# Minibinder contacts with an archaeal DnaD N-terminal domain-containing protein

## The starting design

The starting design was an 89-residue helical minibinder against a DnaD N-terminal domain-containing protein from Archaea.

Target sequence: MVDFACKEFQIEAVIKCGLNLTKAELLVLKHLLGHNNKWFTTEQIAADLSLDISTVQRSAKKLTEKKVLQKYQNNLEGGGYFFVYRIRNKREIRELIMEIIHSWVERVEKELIVWEEEQNIITVP

Starting binder sequence: SRLEEIVKRMKNPEHKFFGYLLLIVLARRQGNPELAERYLMMFLRFLSRYAEEQEAAGGGEDEDDDPFFFNEAQFVKKLRAFFRMLAAQ

Modelled complex:
Amino acid sequence: MVDFACKEFQIEAVIKCGLNLTKAELLVLKHLLGHNNKWFTTEQIAADLSLDISTVQRSAKKLTEKKVLQKYQNNLEGGGYFFVYRIRNKREIRELIMEIIHSWVERVEKELIVWEEEQNIITVP
Amino acid sequence: SRLEEIVKRMKNPEHKFFGYLLLIVLARRQGNPELAERYLMMFLRFLSRYAEEQEAAGGGEDEDDDPFFFNEAQFVKKLRAFFRMLAAQ
């Protein structure tokens, strides 16, 4: 499949639709895409976006589980820890986007075949 | 092609979404990867433009207004409705 340019708007649109992101989750994604070389705590993200901390925590968790973000644990001197998040690298994001698009194409193809069979149309190779 | 012209003229973003994906599928069936790539690039341009329009319009605060926000069952249901609409063309 052809290599396409990974522009922020194309990335945002594909991921939003493919992962069924809420508005809050999309805002978190856009923020980290726009600052792709910086690590953030959920507290920093919540402050930057004026969002409730629990909403940001759930958003960061979902985006990490869906392989959009990477998470790193910083251990504190004297015990304790906190997590920081960053957008995954360009290669990983390109692969995610292509997997999403491929999934959509395959689903349309599958349903087209089913549709054609229901219409008593013999599929032409 | 006739379908390409129909998809380009569609105003409903959900219909254009499914329309471009269908064009990609059909180009693959024809064994024409260059055409499939062309439709993929048109699809991505459509998505990018749609996202820009949503931001310019103030981003819409209502999640229910997003034509691409659907679960798997809704995807299939809406895709089949799209096929019915095309068949009536």

All structures were computed, and each mutation's effect was inferred from the modelled interface, not measured.

Binder helices 2 and 4 lay against a target helix, covering its hydrophobic W104, V105, V108, L112 and W115, with salt bridges at the margin. Helix 3 reached the target's N-terminal segment, and the acidic loop after it ran past target K16 to K23. Each variant was made from the best design so far, the working design. Residues below are the binder's unless marked as the target's.

## The loop and its surroundings

G60D, F69Y and F70K were tested together. The backbone of G60 had hydrogen-bonded to target K23, F69 had rested on target N20 and L21, and F70 had grazed target N20. The combination amounted to a predicted gain for binding and became the working design. Y69 packed against and hydrogen-bonded to target W104, the backbones of Y69 and K70 bonded to target N20, and D60 only brushed target K23. L47 and S48 also gained contacts. Tyrosine, a ring with a polar tip, plausibly suited the tryptophan, though no mutation was isolated.

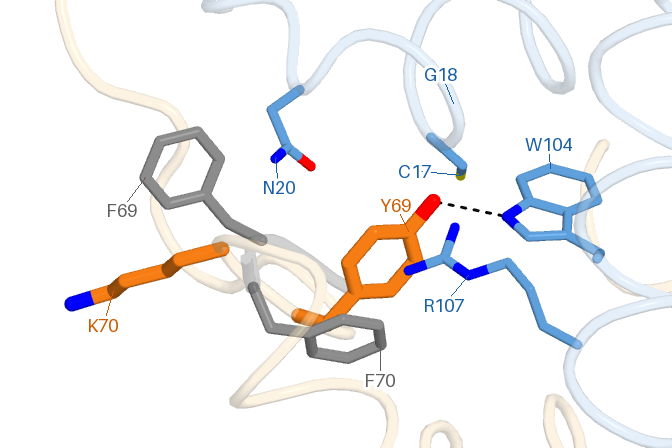
F69Y and F70K near target N20 and W104, with the old binder laid onto the new pose (old side chains gray, new orange, target residues blue). Only one of the repeated predictions is pictured each time, with dashes for its possible hydrogen bonds; a bond that most other predictions lack is treated as absent in the text.

The next variant carried E63R, D64Y and E72D. D64 had formed a salt bridge with target K16 and touched target L21, while E63 skimmed target T22 and K23, and E72 skimmed target R107. The prediction flagged a possible affinity loss. D72 paired with target R107, but Y64 found no stable partner and R63 only grazed target N20. Removing negative charge near the target's lysines may have been the cost.

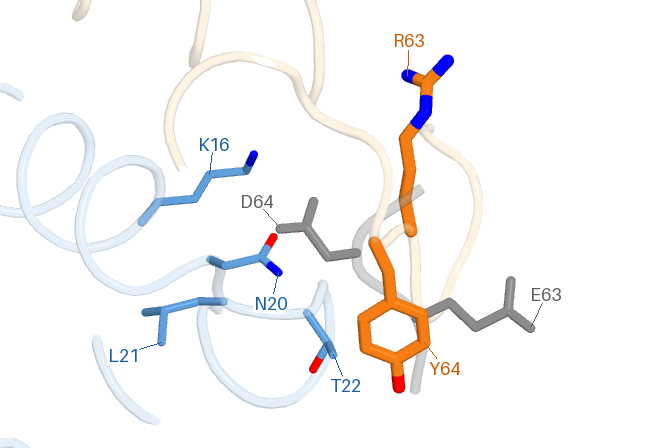
D64Y and E63R beside target K16, N20, L21 and T22.

F17L, D64L and D65L replaced a ring on target W104, the salt bridge to target K16 and a faint contact with target K23, respectively. One would expect this variant to bind much more weakly than the working design. The pose shifted, and although L65 reached target C17 and W104, neither L17 nor L64 held a contact. Leucine probably replaced neither the broad ring nor the charge.

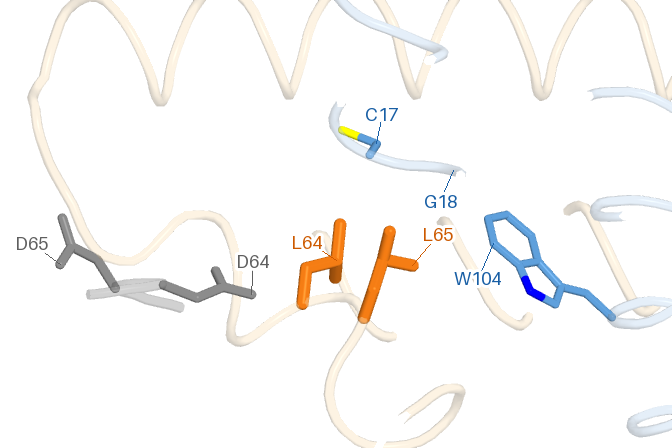
D65L and D64L near target C17, G18 and W104, with the old binder laid onto the new pose.

## Contacts along the helices and at the loop backbone

E61Y was paired with F83W. The backbone of E61 had hydrogen-bonded to target T22, K23 and A24, and F83 had covered target E111, L112 and W115. With both applied, binding was predicted to go down sharply. Y61 lost those bonds, and the salt bridge from D62 to target R58 disappeared. W83 kept target L112 and W115 but traded E111 for V108. The loosened loop was a plausible cause, although the larger ring may have contributed.

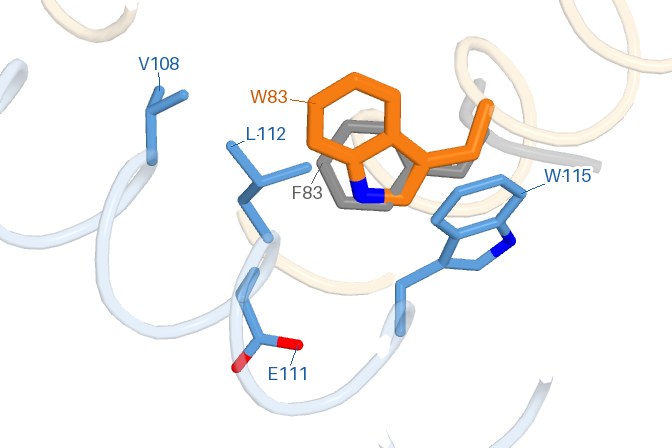
F83W among target V108, E111, L112 and W115.

S48A, E61D and V76T followed. S48 had hydrogen-bonded to the backbone of target Q10, E61 had held target T22 to A24, and V76 had touched target E111. Computed binding dropped. T76 kept its contact, but A48 lay against target F9 and Q10 without a hydroxyl to bond, and D61 disengaged despite keeping the charge. Lost hydrogen bonds at either site could account for this.

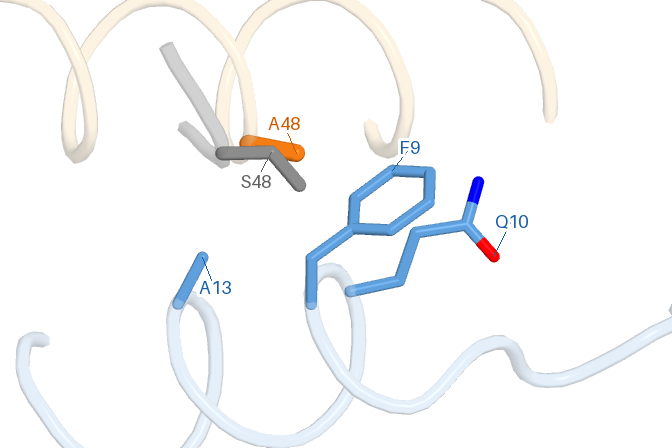
S48A beside target F9, Q10 and A13.

L21F and E72V changed a leucine seated on target W104 and V108 and a glutamate at the fringe of target R107. The pair represented a large predicted loss for binding. F21 added target I101 and V105, but L44, L47 and S48 each lost a contact, and V72 remained marginal. The bulkier ring may have wedged helix 3 away from the target.

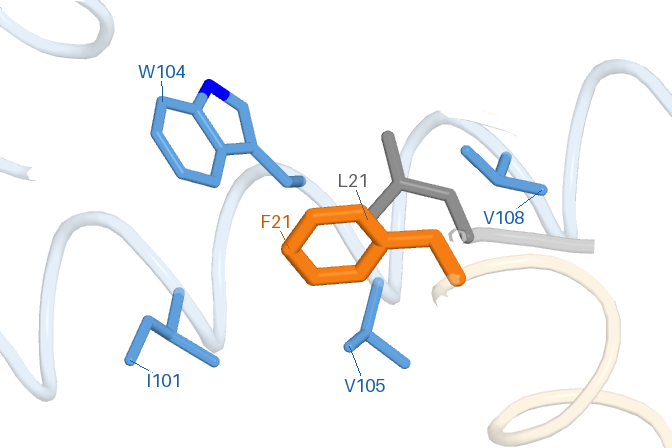
L21F against target I101, W104, V105 and V108.

L21Y altered the same leucine, together with D60Q and A87V, at positions that only brushed target K23 and W115, respectively. This set was flagged for a possible loss of predicted affinity. Y21 touched the same residues as F21 had, but the pose moved and F17, F43 and L47 all left target W104. Q60 had no lasting contact and V87 stayed peripheral. Crowding at position 21 was again a reasonable inference.

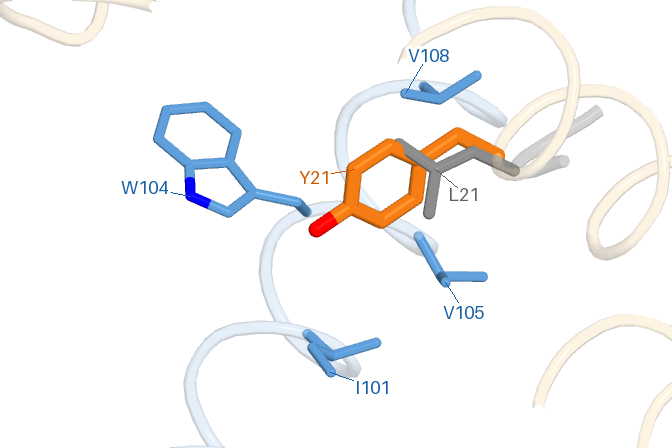
L21Y against target I101, W104, V105 and V108.

F75Y and F83K both lay in helix 4, where F75 had contacted target W104, R107 and V108, and F83 target E111, L112 and W115. The variant was expected to bind far more weakly. Y75 hydrogen-bonded to the backbone of target W104 but left V108, while K83 retained only target W115. Polar groups probably fitted poorly on this hydrophobic stripe.

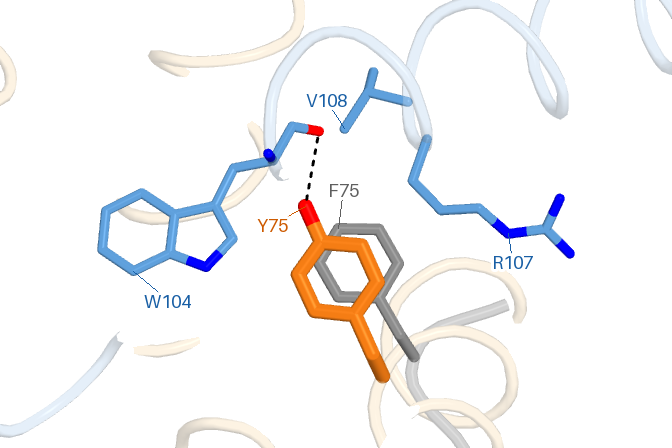
F75Y beside target W104, R107 and V108.

## Helix 3 and the target's N-terminal segment

L47F was combined with F68I. L47 had sat between target V14 and W104, and F68 on target C17. With these mutations, modelled binding went down. F47 added target A13 and C17, but I68 lost its hold and A51 separated from target A13. The new ring apparently did not make up for the one removed from the loop.

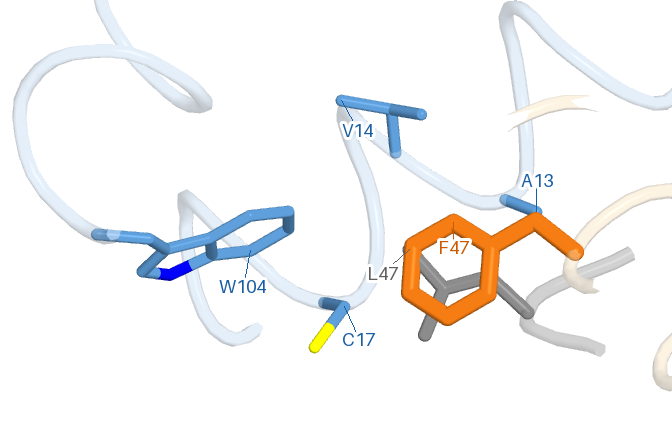
L47F among target A13, V14, C17 and W104.

L47Y, again with F68I, altered the same contacts with target V14, W104 and C17. Predicted binding fell relative to the working design. Y47 touched target A13 and V14 but not W104, and I68 scarcely reached target C17. Because both variants shared F68I, either that mutation or the bulk at position 47 could have been responsible.

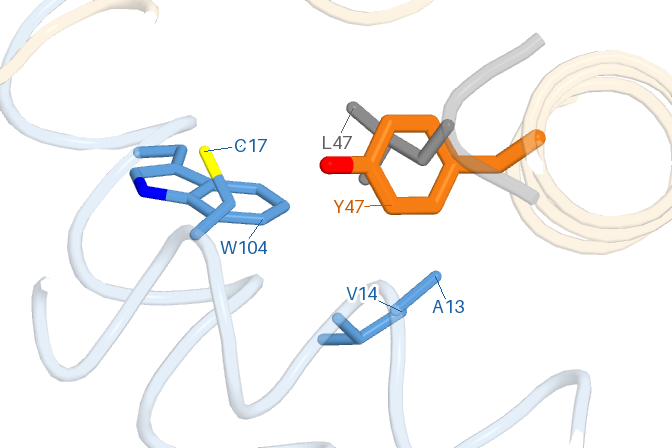
L47Y near target A13, V14, C17 and W104.

L21W and L44F enlarged the leucine on target W104 and V108 and the leucine on target F9. The result was a computed loss for binding. W21 gained target I101 and V105 but left V108, and F44 exchanged target F9 for F4, V14 and I101. I24, L47 and S48 lost contacts, consistent with large rings displacing their neighbours.

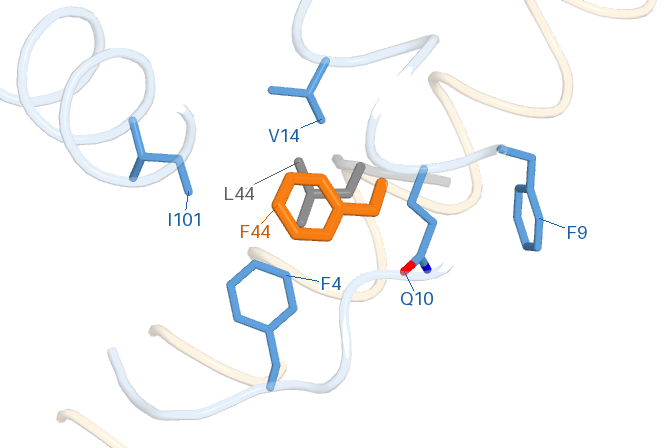
L44F among target F4, F9, V14 and I101.

## Helix 2 and the flanking contacts

L22N, Q54E and E63R were introduced together. L22 had rested on target L112, the backbone of Q54 had bonded to target K23, and E63 had grazed target T22 and K23. The prediction flagged a possible large affinity loss. The complex could not be modelled reliably, so no new contacts could be assigned. A polar asparagine facing a leucine was one possible cause.

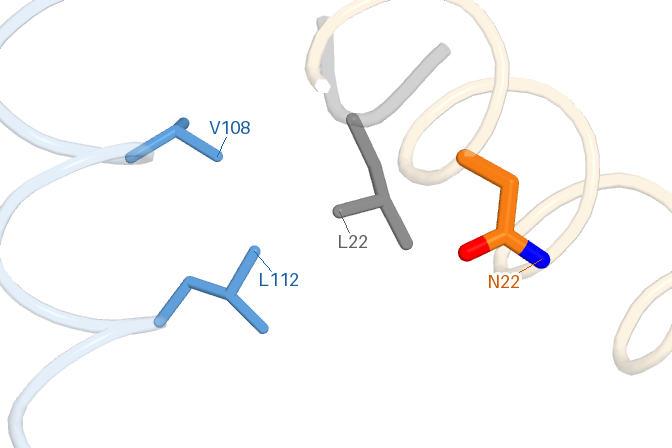
L22N near target V108 and L112, with the variant laid onto the earlier design's pose.

E61M and E72D changed the residue bonded to target T22 through A24 and the one skirting target R107. One would expect weaker binding from this variant than from the working design. D72 again bridged to target R107, but M61 merely brushed target K16 and K23. As with tyrosine and aspartate, the backbone bonds vanished, suggesting that glutamate helped position this stretch of loop.

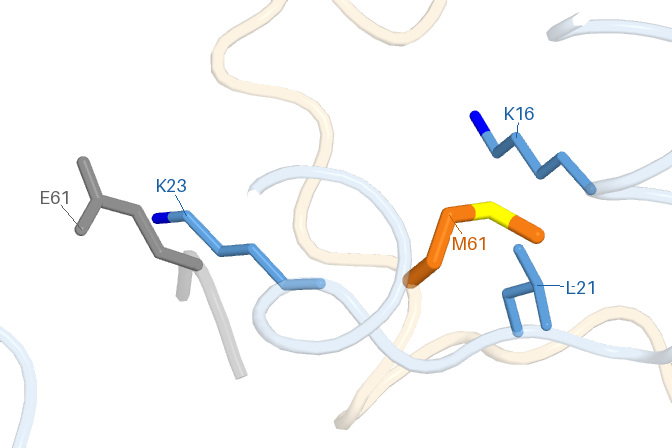
E61M near target K16, L21 and K23, with the old binder laid onto the new pose.

D62Q, R80V and F83V came next. D62 had paired with target R58, R80 had paired with target E111 and E118 while lying on W115, and F83 had covered target E111, L112 and W115. Once they were applied, predicted binding went down steeply. Q62 disengaged, V80 hardly reached target E111, and V83 kept only target W115. Lost salt bridges and shorter side chains probably both mattered.

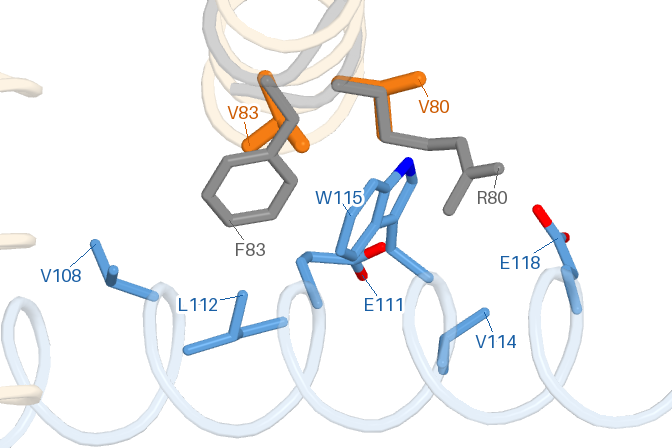
F83V and R80V facing target E111, L112, W115 and E118.

F17I, L22I and L40F changed residues lying on target W104, L112 and I101, respectively. Modelled binding dropped substantially. F40 added target M98, but I17 lost contact and I22 only grazed target V108. Although still hydrophobic, the β-branched isoleucines appeared to lack the shape or reach of the originals.

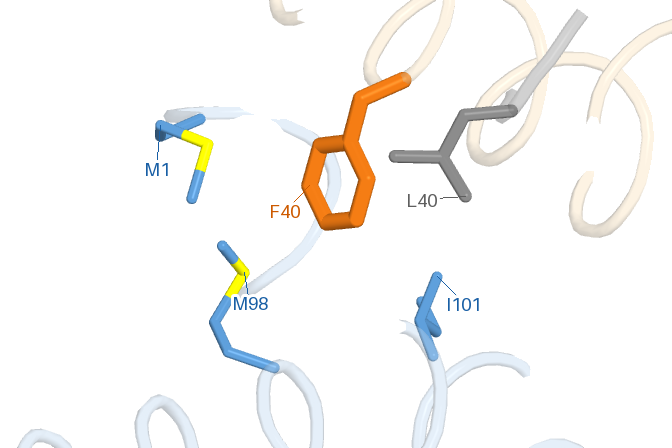
L40F beside target M1, M98 and I101.

L22W and L44Y replaced the leucines on target L112 and F9. This was a large loss for predicted binding. W22 made only glancing contact with target V108 and L112, while Y44 left target F9 for V2, V14, I97 and I101. L47 came off target W104. As with the other replacements at these positions, the side chains seemed to fit less well than leucine.

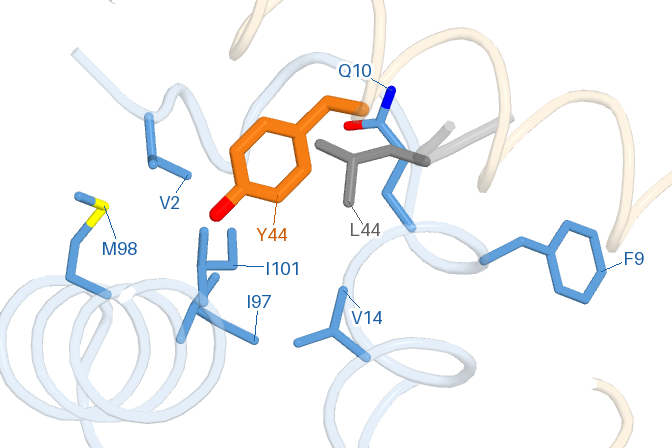
L44Y among target V2, F9, V14, I97 and I101.

## The interface around target Q10 and A13

A51V and P67M modified an alanine against target A13 and a proline just reaching target N20. The pair was flagged as a possible gain in predicted affinity and was carried into the working design. V51 contacted target A13 and K16, M67 settled onto target N20, and D66 regained a salt bridge with target K16, although D62 lost its bridge to target R58. Modest enlargement probably filled spare room, but the individual contributions were unresolved.

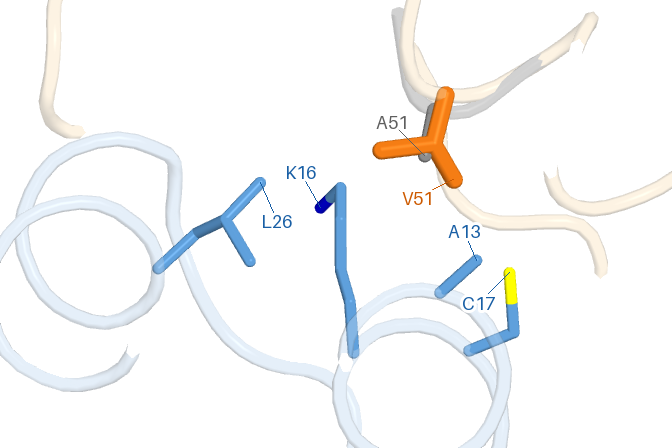
A51V among target A13, K16, C17 and L26.

E52T was combined with F83M. E52 had hydrogen-bonded to and lain against target Q10, and F83 still covered target E111, L112 and W115. The variant was expected to bind about as tightly as the working design, which was retained. T52 preserved the hydrogen bond, whereas M83 touched only target W115. The contacts did not explain why this reduced coverage was tolerated.

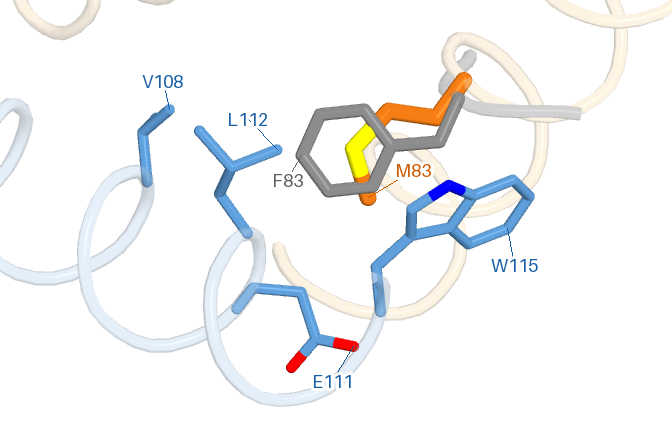
F83M near target V108, E111, L112 and W115.

## The final design

The best design carried A51V, G60D, P67M, F69Y and F70K. Its interface was modelled with confidence, and it was predicted to bind far better than the starting design.

Final binder sequence: SRLEEIVKRMKNPEHKFFGYLLLIVLARRQGNPELAERYLMMFLRFLSRYVEEQEAAGGDEDEDDDMFYKNEAQFVKKLRAFFRMLAAQ

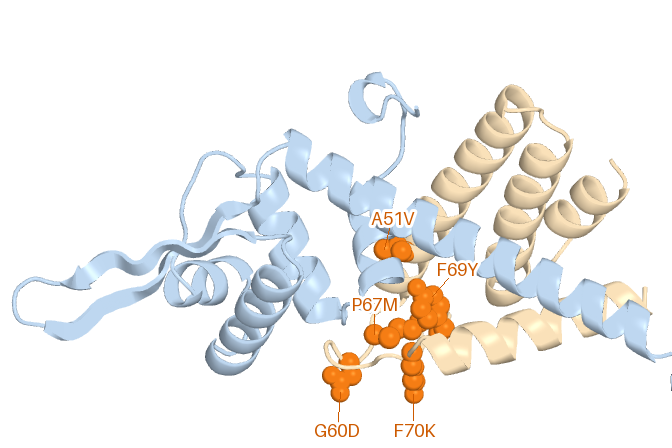
The final complex, with the target in pale blue, the binder in pale orange and side chains that differ from the start as orange spheres.

## What the target wants from a binder

The predictions favored close hydrophobic coverage of the target helix from I101 to W115. Target W104 was central, surrounded by F17, L21, F43, L47, Y69 and F75, while L22, V25, L79 and F83 continued the coverage toward target L112. They favored phenylalanine at 17, 68 and 75, and leucine at 21, 22, 44 and 47. Position 83 suited phenylalanine, with methionine tolerated alongside E52T.

At the edges, the predictions favored complementary charge: R29 and R80 facing target E116 and E118, and acidic residues facing target K16, K30 and R107. They also favored hydrogen bonds from S48 and position 52 to target Q10, glutamate at 61 beside target K23 and A24, and the fuller contacts of V51, M67, Y69 and K70.

Since mutations were always tested in groups, these preferences remain inferences. The predictions argued against replacing well-seated leucines with aromatic rings, even where the rings touched more residues, against adding polar groups to the hydrophobic stripe, and against stripping the loop of its acidic contacts.